The surface covered by the binder was a largely hydrophobic stretch of strands and adjoining loops on a putative maltose phosphorylase domain protein from Mycoplasmoides gallisepticum. The binder was a 116-residue nanobody that met this surface with its three complementarity-determining regions (CDRs) and part of its framework. Nothing was measured in the laboratory: the structures were computed, and each effect was judged from the predicted interface.

Target sequence: MNPILPKHWKELTYRFQYKNSQFKVVIKQDHFLIKTINNSHTQELIISDQKHLIDNELKRFEIKYD

Starting nanobody: EVQLQASGGGLVQAGGSLRLSCAASRSLSYFVFMGWYRQAPGKQRELVASINYADIKIYPDSVKGRFAISRDNAENTVYLQMNSLKPEDTAVYYCNTLDYRGREFWGQGTQVTVSS

A model of the two together, with the target as the first chain:
């Protein structure tokens, strides 16, 4: 729950490293997108307790508040 | 300016547990992303856990089932519970945050040493 986040931001970009792969994350208010970059290898990440293969194609994840 | 203070590292035997804490100087609700990274000597800093503003958690497969990230908004603190520690988990652990304006902040490292 994020009751205080200002409404004017639209997207932010973040990068991280894991093993021999670099990742780009685009964070938006209702979803995020993630892919590998710089021709790095496909990797398995655990997102919301589920395994996902992340490659160089953007993969979309919805953001839902319970 | 945001200050992050990481603590909780130490020396532990393989199979043991540690909990790292990252206390922020402002409300966690201002961050869109909070993460824990580690860097062993001669290696690149790599992600071990992250949690976003919507409580979506990301872990690499190397720590699956052993590490758990959480946050306490009342204490402005992010935690990393590390269980079933292995010698390869030995590293300096850093917390970081990304605020809603895209600014990144890093804490000082805390050393975790896992003996065999």
């Amino acid at each position: 729950m994020n009751p205080i986040l200002p409404k004017h931001w639209k997207e932010l970009t973040y990068r991280f490293q894991y093993k021999n792969s670099q990742f780009k994350v685009v964070i938006k208010q209702d979803h995020f997108l993630i892919k590998t970059i710089n021709n790095s290898h496909t990797q398995e990440l655990i997102i919301s307790d589920q395994k996902h293969l992340i490659d160089n194609e953007l993969k979309r994840f919805e953001i839902k508040y319970d | 300016e945001v200050q992050l203070q990481a603590s909780g590292g130490g020396l532990v035997q393989a199979g043991g547990s540690l909990r790292l804490s990252c206390a922020a100087s402002r409300s966690l609700s201002y961050f869109v992303f909070m993460g824990w990274y580690r860097q062993a000597p001669g290696k690149q800093r790599e992600l071990v856990a992250s949690i976003n503003y919507a409580d979506i958690k990301i872990y690499p497969d190397s720590v699956k089932g052993r590490f758990a990230i959480s946050r306490d908004n009342a204490e402005n603190t992010v935690y990393l519970q590390m269980n079933s520690l292995k010698p390869e988990d030995t590293a300096v652990y850093y917390c970081n945050t990304l605020d809603y304006r895209g600014r990144e902040f890093w804490g000082q490292g805390t050393q975790v040493t896992v003996s065999s």

Residues were numbered sequentially along each chain, without an antibody numbering scheme. All mutations were made in the binder, each time on the working design, meaning the best sequence obtained up to that point.

Design 1 carried Lys57Ala/Arg101Trp. Lys57, in CDR2, had formed a backbone-to-backbone hydrogen bond with target Ser48, and Arg101, in CDR3, had grazed target Leu12. The pair yielded a binder predicted to be equivalent to the starting nanobody and was not kept. Ala57 preserved the bond, which needed no side chain. Trp101 reached target Pro6, a gain perhaps offset by binder Val32 and Tyr53 losing target Leu5.

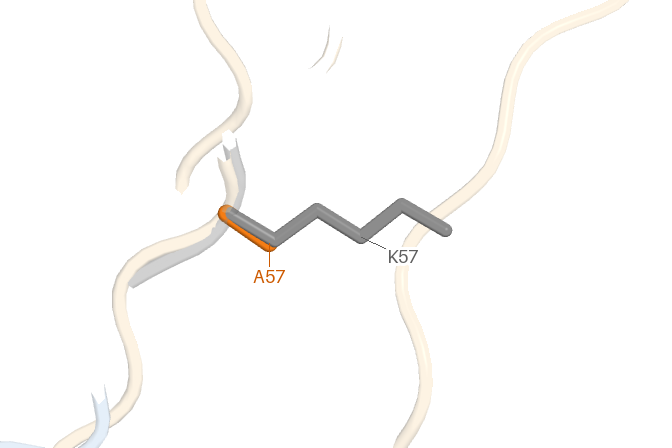
Lys57Ala, with no target residue near enough to draw; close-ups show the old side chain in gray, the new one in orange and target residues in blue. Only one of the repeated predictions is pictured each time, with dashes for its possible hydrogen bonds; the text counts only contacts that most of the models share.

Design 2 introduced Ile56Leu in CDR2, where the isoleucine had rested against target Phe32 and Ile63. The variant was predicted to perform worse than the working design. Leu56 retained only Phe32, and binder Tyr53 lost target Trp9 and Ile27. Moving the side-chain branch away from the backbone may have unsettled the neighboring packing.

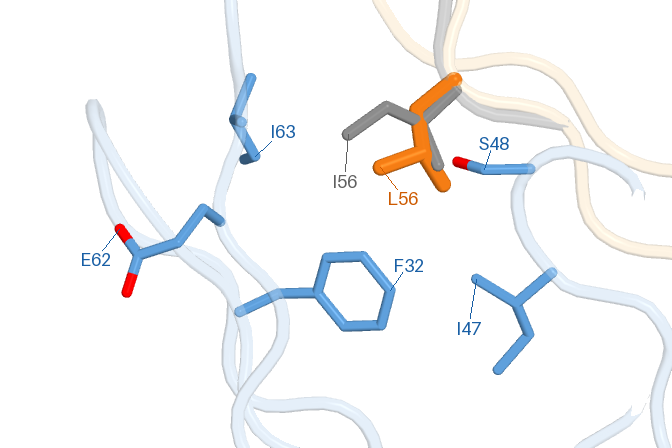
Ile56Leu beside target Phe32, Ile47 and Ile63.

Design 3 combined Tyr53Leu/Tyr59Asn in CDR2. Tyr53 had nestled among target Asn2, Leu5, Trp9, Ile27, Gln29 and Ile63 and hydrogen-bonded to the backbone of Lys28 and Gln29. Tyr59 had met target Ile46 through both packing and a backbone hydrogen bond. Predicted affinity declined. The binder shifted, Leu53 touched only target Ile4 and Ile27, and Asn59 kept just the backbone bond. Either lost ring could have contributed.

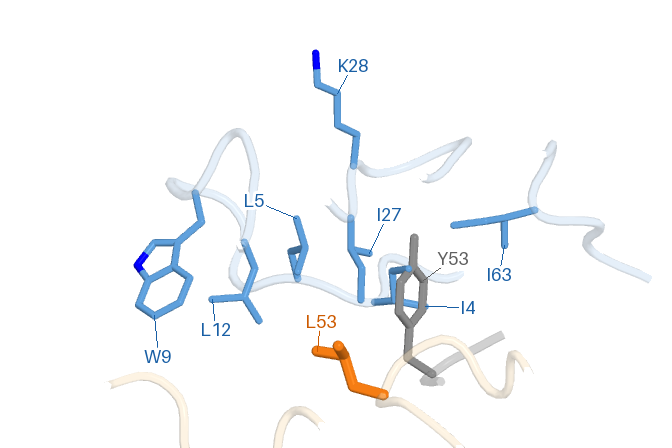
Tyr53Leu among target Ile4, Leu5, Trp9 and Ile27.

Design 4 carried Ile56Val/Leu98Asp. Ile56 had contacted target Phe32 and Ile63, while Leu98, in CDR3, had lain against target Leu12 and Tyr14. Incorporating both sharply reduced predicted affinity, and the binder could not be placed reliably. Burying a carboxylate against hydrophobic side chains was a plausible cost, although this design did not separate the mutations.

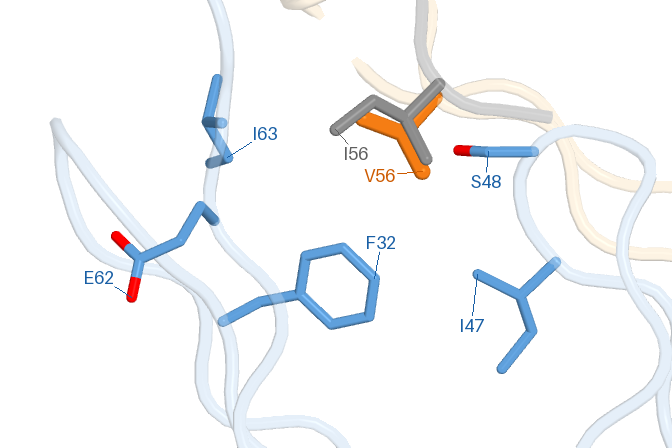
Ile56Val beside target Phe32, Ile47 and Ile63.

Design 5, Tyr53Trp, enlarged the ring that had bridged the target's N-terminal residues, its Ile27 to Gln29 segment and Ile63. It yielded a binder computed to match the working design and was not adopted. Trp53 lacked the hydrogen bonds to the target backbone but contacted target Leu5, Trp9, Gln29, Ile63 and Tyr65. Broad aromatic packing apparently compensated for the missing hydroxyl.

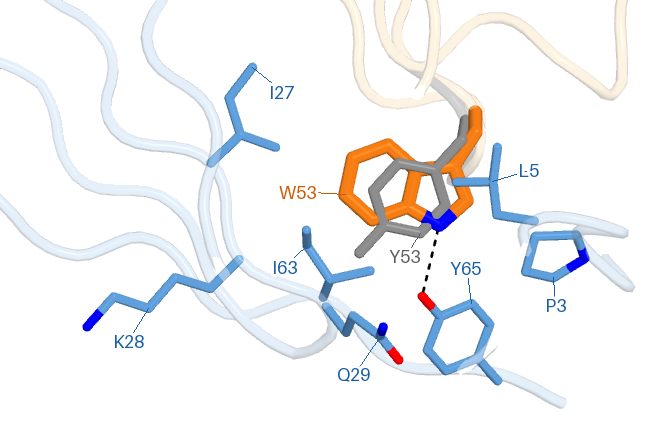
Tyr53Trp among target Leu5, Gln29, Ile63 and Tyr65.

Design 6 introduced Ala54Val at a CDR2 position that had only brushed target Asn2 and Ile63. The variant performed far worse than the working design in the prediction. Val54 settled against Ile63, but binder Ile58 lost target Phe32 and binder Leu98 lost target Leu12. The added bulk may have kept the rest of the interface from seating.

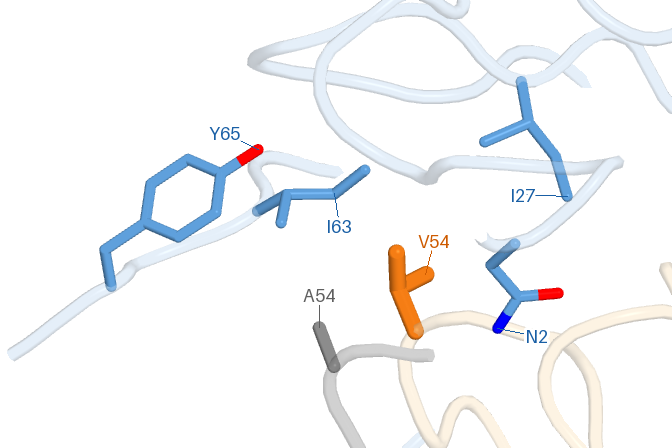
Ala54Val near target Asn2, Ile27, Ile63 and Tyr65.

Design 7, Tyr53Thr, put a short polar residue in place of the ring that had reached target Leu5, Trp9, Ile27 and Ile63. Predicted affinity fell steeply. Thr53 made only glancing contact with target Ile4 and Leu12, and the binder shifted, its Val32 losing target Leu5 and Trp9. New polar contacts elsewhere, including a salt bridge from binder Asp61 to target Lys51, apparently could not make up for the vacated pocket.

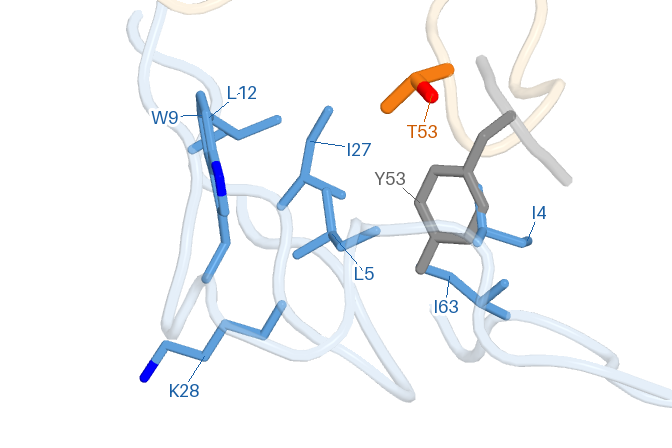
Tyr53Thr among target Ile4, Trp9, Leu12 and Ile27.

Design 8 carried Tyr53Leu alone, replacing the same ring and its bonds to the backbone of target Lys28 and Gln29. The mutation reduced predicted affinity. Leu53 lay against target Ile4, Leu12 and Ile27 in a shifted complex, and binder Gln44 lost its hydrogen bond to target Gln17. This mutation thus caused a decline without Tyr59Asn, suggesting that hydrophobicity could not substitute for a flat ring.

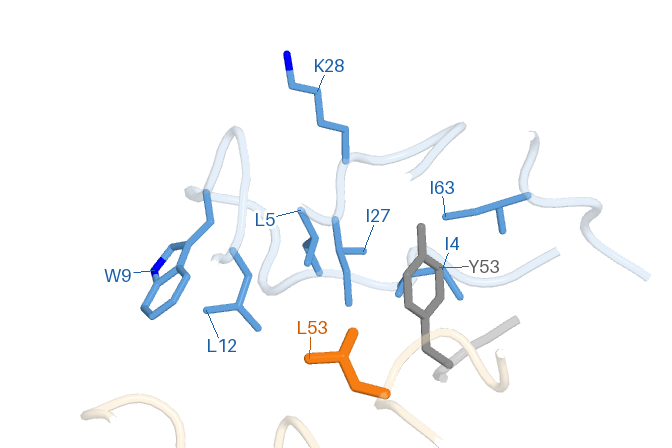
Tyr53Leu among target Ile4, Leu12, Ile27 and Lys28.

Design 9 introduced Asn96Trp in CDR3, where the asparagine had scarcely reached target Tyr14. It yielded a binder predicted to be tighter and became the working design. Trp96 packed against Tyr14, binder Phe33 gained target Ile27, and binder Tyr100 gained a backbone hydrogen bond to target Trp9. The larger aromatic surface may have helped outweigh losses elsewhere, as binder Val32 and Tyr53 left Trp9 and Tyr53 also left Ile27.

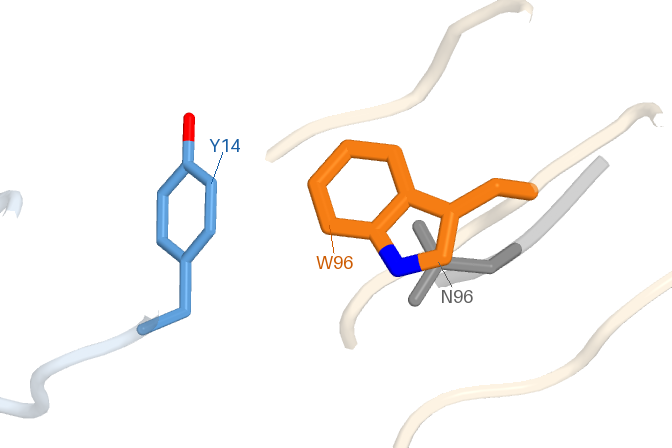
Asn96Trp beside target Tyr14.

Design 10 added Tyr30Ser/Asn52Phe. Tyr30, in CDR1, had skimmed target Ile4, and Asn52, in CDR2, had lightly touched target Phe32 and Ile63. The variant was predicted to perform far worse than the working design. Ser30 had no consistent partner, Phe52 met Ile63, and binder Gln44 lost its packing against target Gln17. Crowding by the new ring was possible, but the contacts did not explain so large a decline.

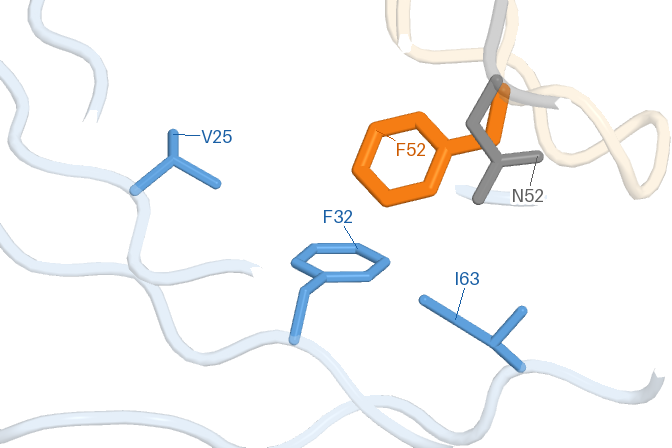
Asn52Phe near target Val25, Phe32 and Ile63.

Design 11 carried Ser29Phe/Phe33Val in CDR1. Ser29 had contacted target Ile4, and Phe33 had contacted target Tyr14 and Ile27. Predicted affinity improved, and both mutations joined Asn96Trp in the working design. Phe29 covered target Pro3 and Ile4, while Val33 retained Tyr14. Binder Val32 gained target Trp9 and Ile27, and binder Asn52 also reached Ile27, although hydrogen bonds to target Trp9 and Tyr18 were lost. Wider loop coverage and a closer fit around the smaller valine could each have helped.

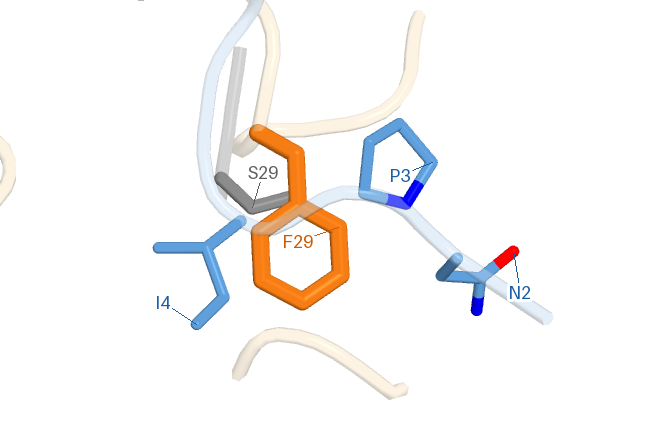
Ser29Phe beside target Asn2, Pro3 and Ile4.

Design 12 combined Tyr30Leu/Ile56Val. Tyr30 had grazed target Leu5, and Ile56 had rested on target Phe32 and Ile63. Incorporating the pair left predicted affinity about the same, and it was not retained. Leu30 remained peripheral and Val56 kept only Phe32. Contact with Ile63 therefore seemed dispensable here, and valine may have been tolerated because, unlike leucine, it shared isoleucine's beta branching.

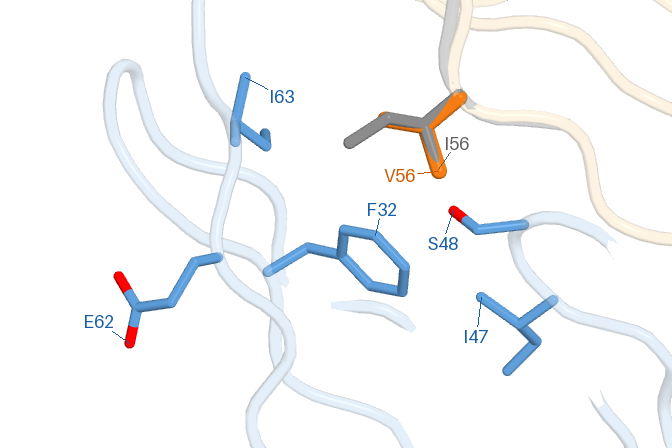
Ile56Val near target Phe32, Ser48 and Ile63.

Design 13, Tyr30Ser, removed the ring at the fringe of target Leu5. It yielded a binder predicted to equal the working design, which stayed in place. Ser30 touched Leu5 just as faintly, consistent with a minor role for this side chain. This pointed to Asn52Phe as the likelier cause of the decline in design 10, although the background had since changed.

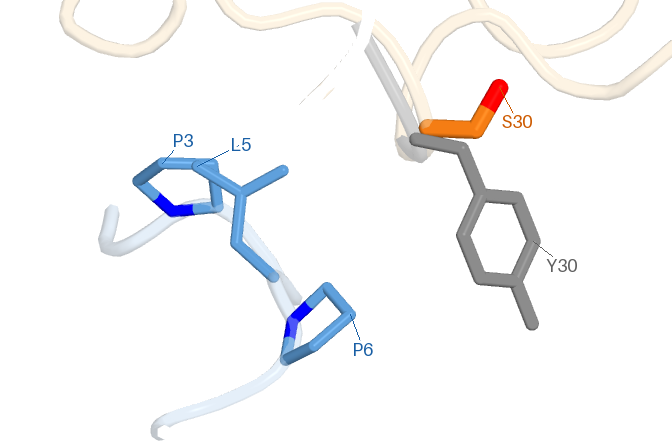
Tyr30Ser near target Pro3, Leu5 and Pro6.

Design 14 carried Asn52His/Tyr53Leu. Asn52 had leaned on target Ile27, and Tyr53 had occupied its pocket among target Leu5, Trp9, Ile27, Gln29 and Ile63. The variant performed far worse in the prediction. The binder adopted a different orientation, with His52 hydrogen-bonded to target Tyr14 and against Phe16, and Leu53 against target Ile4 and Ile27. Losing the tyrosine probably loosened the anchoring of CDR2, but the histidine's share was unresolved.

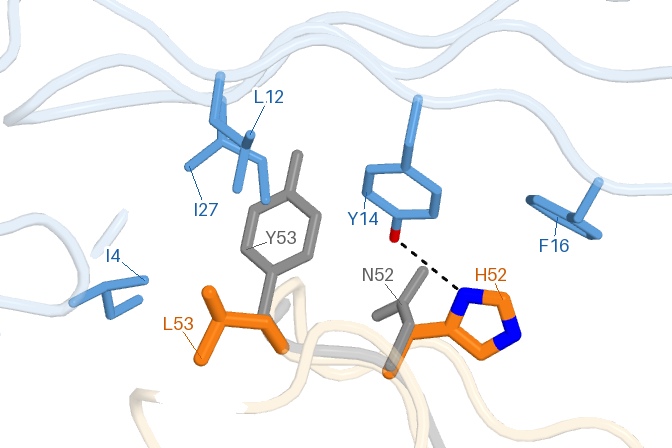
Asn52His/Tyr53Leu, with the old binder laid onto the new pose, near target Ile4, Tyr14, Phe16 and Ile27.

Design 15 combined Ser50Arg/Tyr53Phe in CDR2. Ser50 had brushed target Tyr14, and Tyr53 had supplemented its packing with hydrogen bonds to the backbone of target Lys28 and Gln29. Predicted affinity dropped greatly, and no dependable complex emerged. Since tryptophan had been tolerated without those bonds, a long, charged arginine within the interface was the stronger suspect, though neither mutation was tested alone.

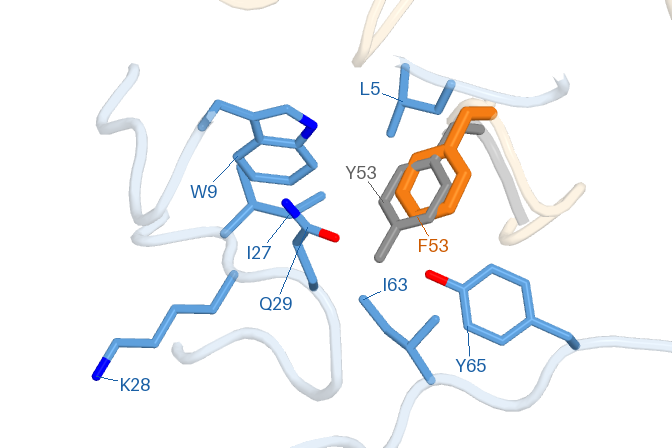
Tyr53Phe, with the variant laid onto the earlier design's pose, among target Trp9, Ile27, Lys28 and Gln29.

Design 16, Tyr53His/Trp96Phe, shrank the ring in the pocket beside target Ile27 and the ring against target Tyr14. Incorporating both did not appreciably alter predicted affinity, and neither was kept. His53 contacted target Pro3 and Tyr65 and hydrogen-bonded to the latter, whereas Phe96 had no stable contact. Binder Phe29 reached target Met1, and hydrogen bonds to target Trp9 and Tyr18 returned. These gains may have balanced the lost packing.

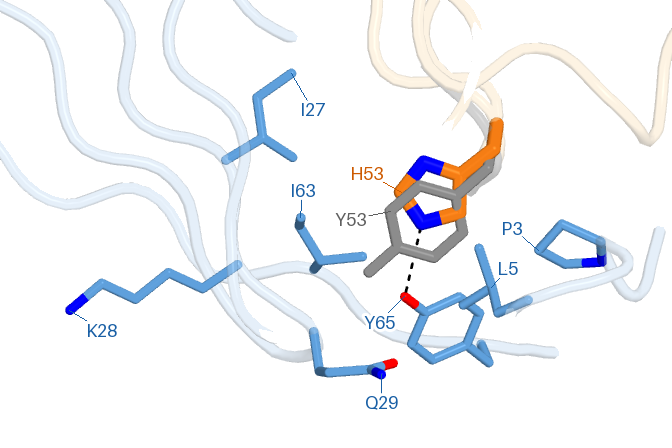
Tyr53His among target Pro3, Ile27, Ile63 and Tyr65.

Design 17 introduced Lys57Val where the binder backbone had paired with that of target Ser48. It yielded a binder of about the same predicted affinity and was set aside. Val57 made the same hydrogen bond, suggesting that the lysine's charge contributed little.

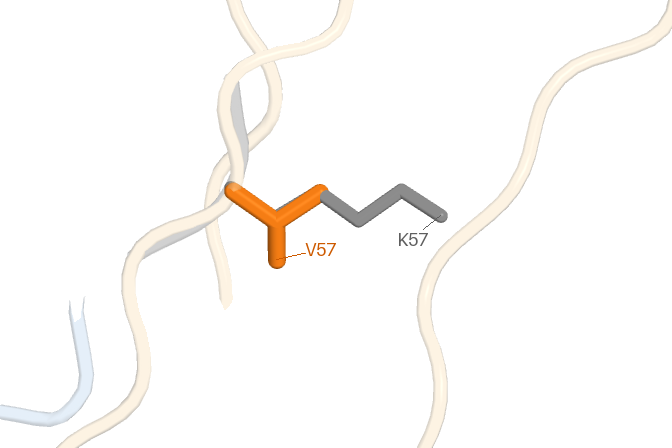
Lys57Val, with no target residue near enough to draw.

Design 18 carried Ile58Tyr in CDR2, where the isoleucine had fitted against target Phe32 and Ile47. The variant was predicted to perform far worse than the working design, and its placement was too uncertain to assign contacts. A rigid ring with a polar tip was probably too large for this hydrophobic site and may have disrupted the backbone pairing on either side.

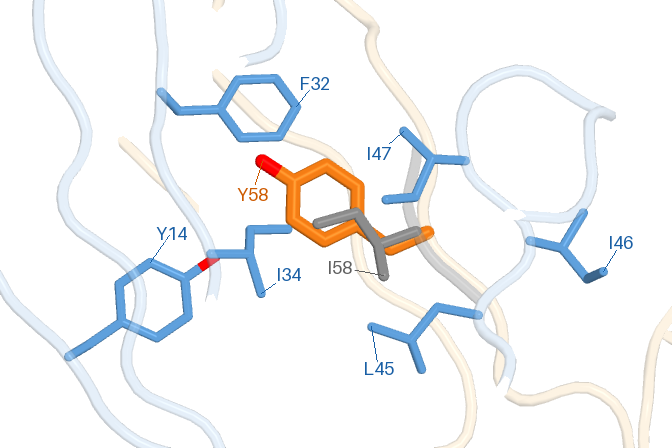
Ile58Tyr among target Tyr14, Phe32, Leu45 and Ile47.

Design 19, Lys57Leu, again replaced the lysine whose backbone had bonded to target Ser48. Predicted affinity showed no clear departure from the working design, which was retained. Leu57 preserved the bond, and binder Ser62 regained a hydrogen bond to target Tyr18 without evident benefit. As with alanine and valine, the position appeared to act through its backbone.

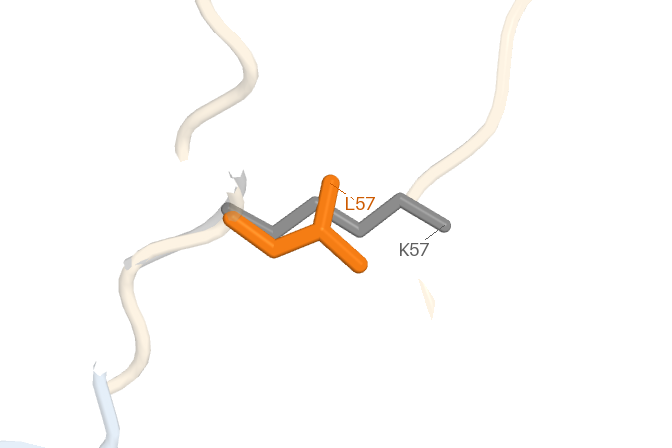
Lys57Leu, with no target residue close enough to be shown.

The best sequence overall was design 11, which differed from the start by Ser29Phe/Phe33Val/Asn96Trp. It was predicted to bind far better than the starting nanobody, and its interface was modelled with confidence.

Final nanobody: EVQLQASGGGLVQAGGSLRLSCAASRSLFYFVVMGWYRQAPGKQRELVASINYADIKIYPDSVKGRFAISRDNAENTVYLQMNSLKPEDTAVYYCWTLDYRGREFWGQGTQVTVSS

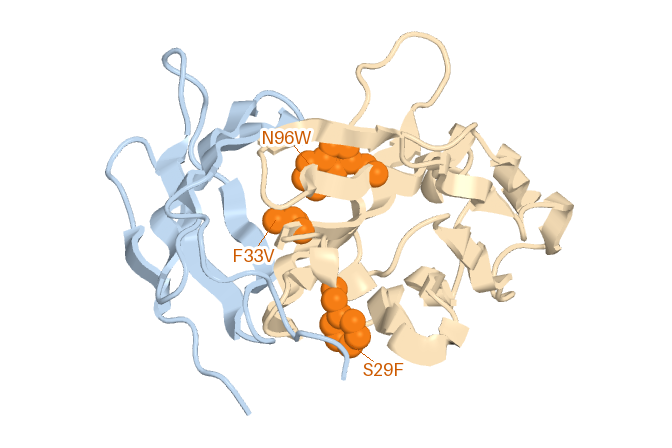
The whole final complex, with the target in pale blue, the binder in pale orange and the side chains that differ from the start as orange spheres.

Taken together, the predictions favored a closely fitted CDR2 with an aromatic residue at binder position 53. Tyrosine, tryptophan and, alongside Trp96Phe, histidine were accommodated there. The preferred neighbors were a small alanine at 54, a beta-branched residue at 56 and isoleucine at 58, the last two against target Phe32. Binder positions 57 and 59 paired through their backbones with target Ser48 and Ile46, and the side chains at 57 and 30 tolerated varied replacements. Binder framework residues Tyr37, Gln44, Glu46, Leu47 and Pro60 to Ser62 covered target Phe16 to Lys19 but were never varied.

The predicted gains came from tryptophan at binder position 96, against target Tyr14, and from phenylalanine at 29, over target Pro3 and Ile4, introduced together with valine at 33. The predictions disfavored leucine or threonine at 53, leucine at 56 and added bulk at 54 or 58. Less certainly, because the evidence came from paired mutations, they also argued against a ring at 52, arginine at 50 and a negative charge in place of the hydrophobic Leu98.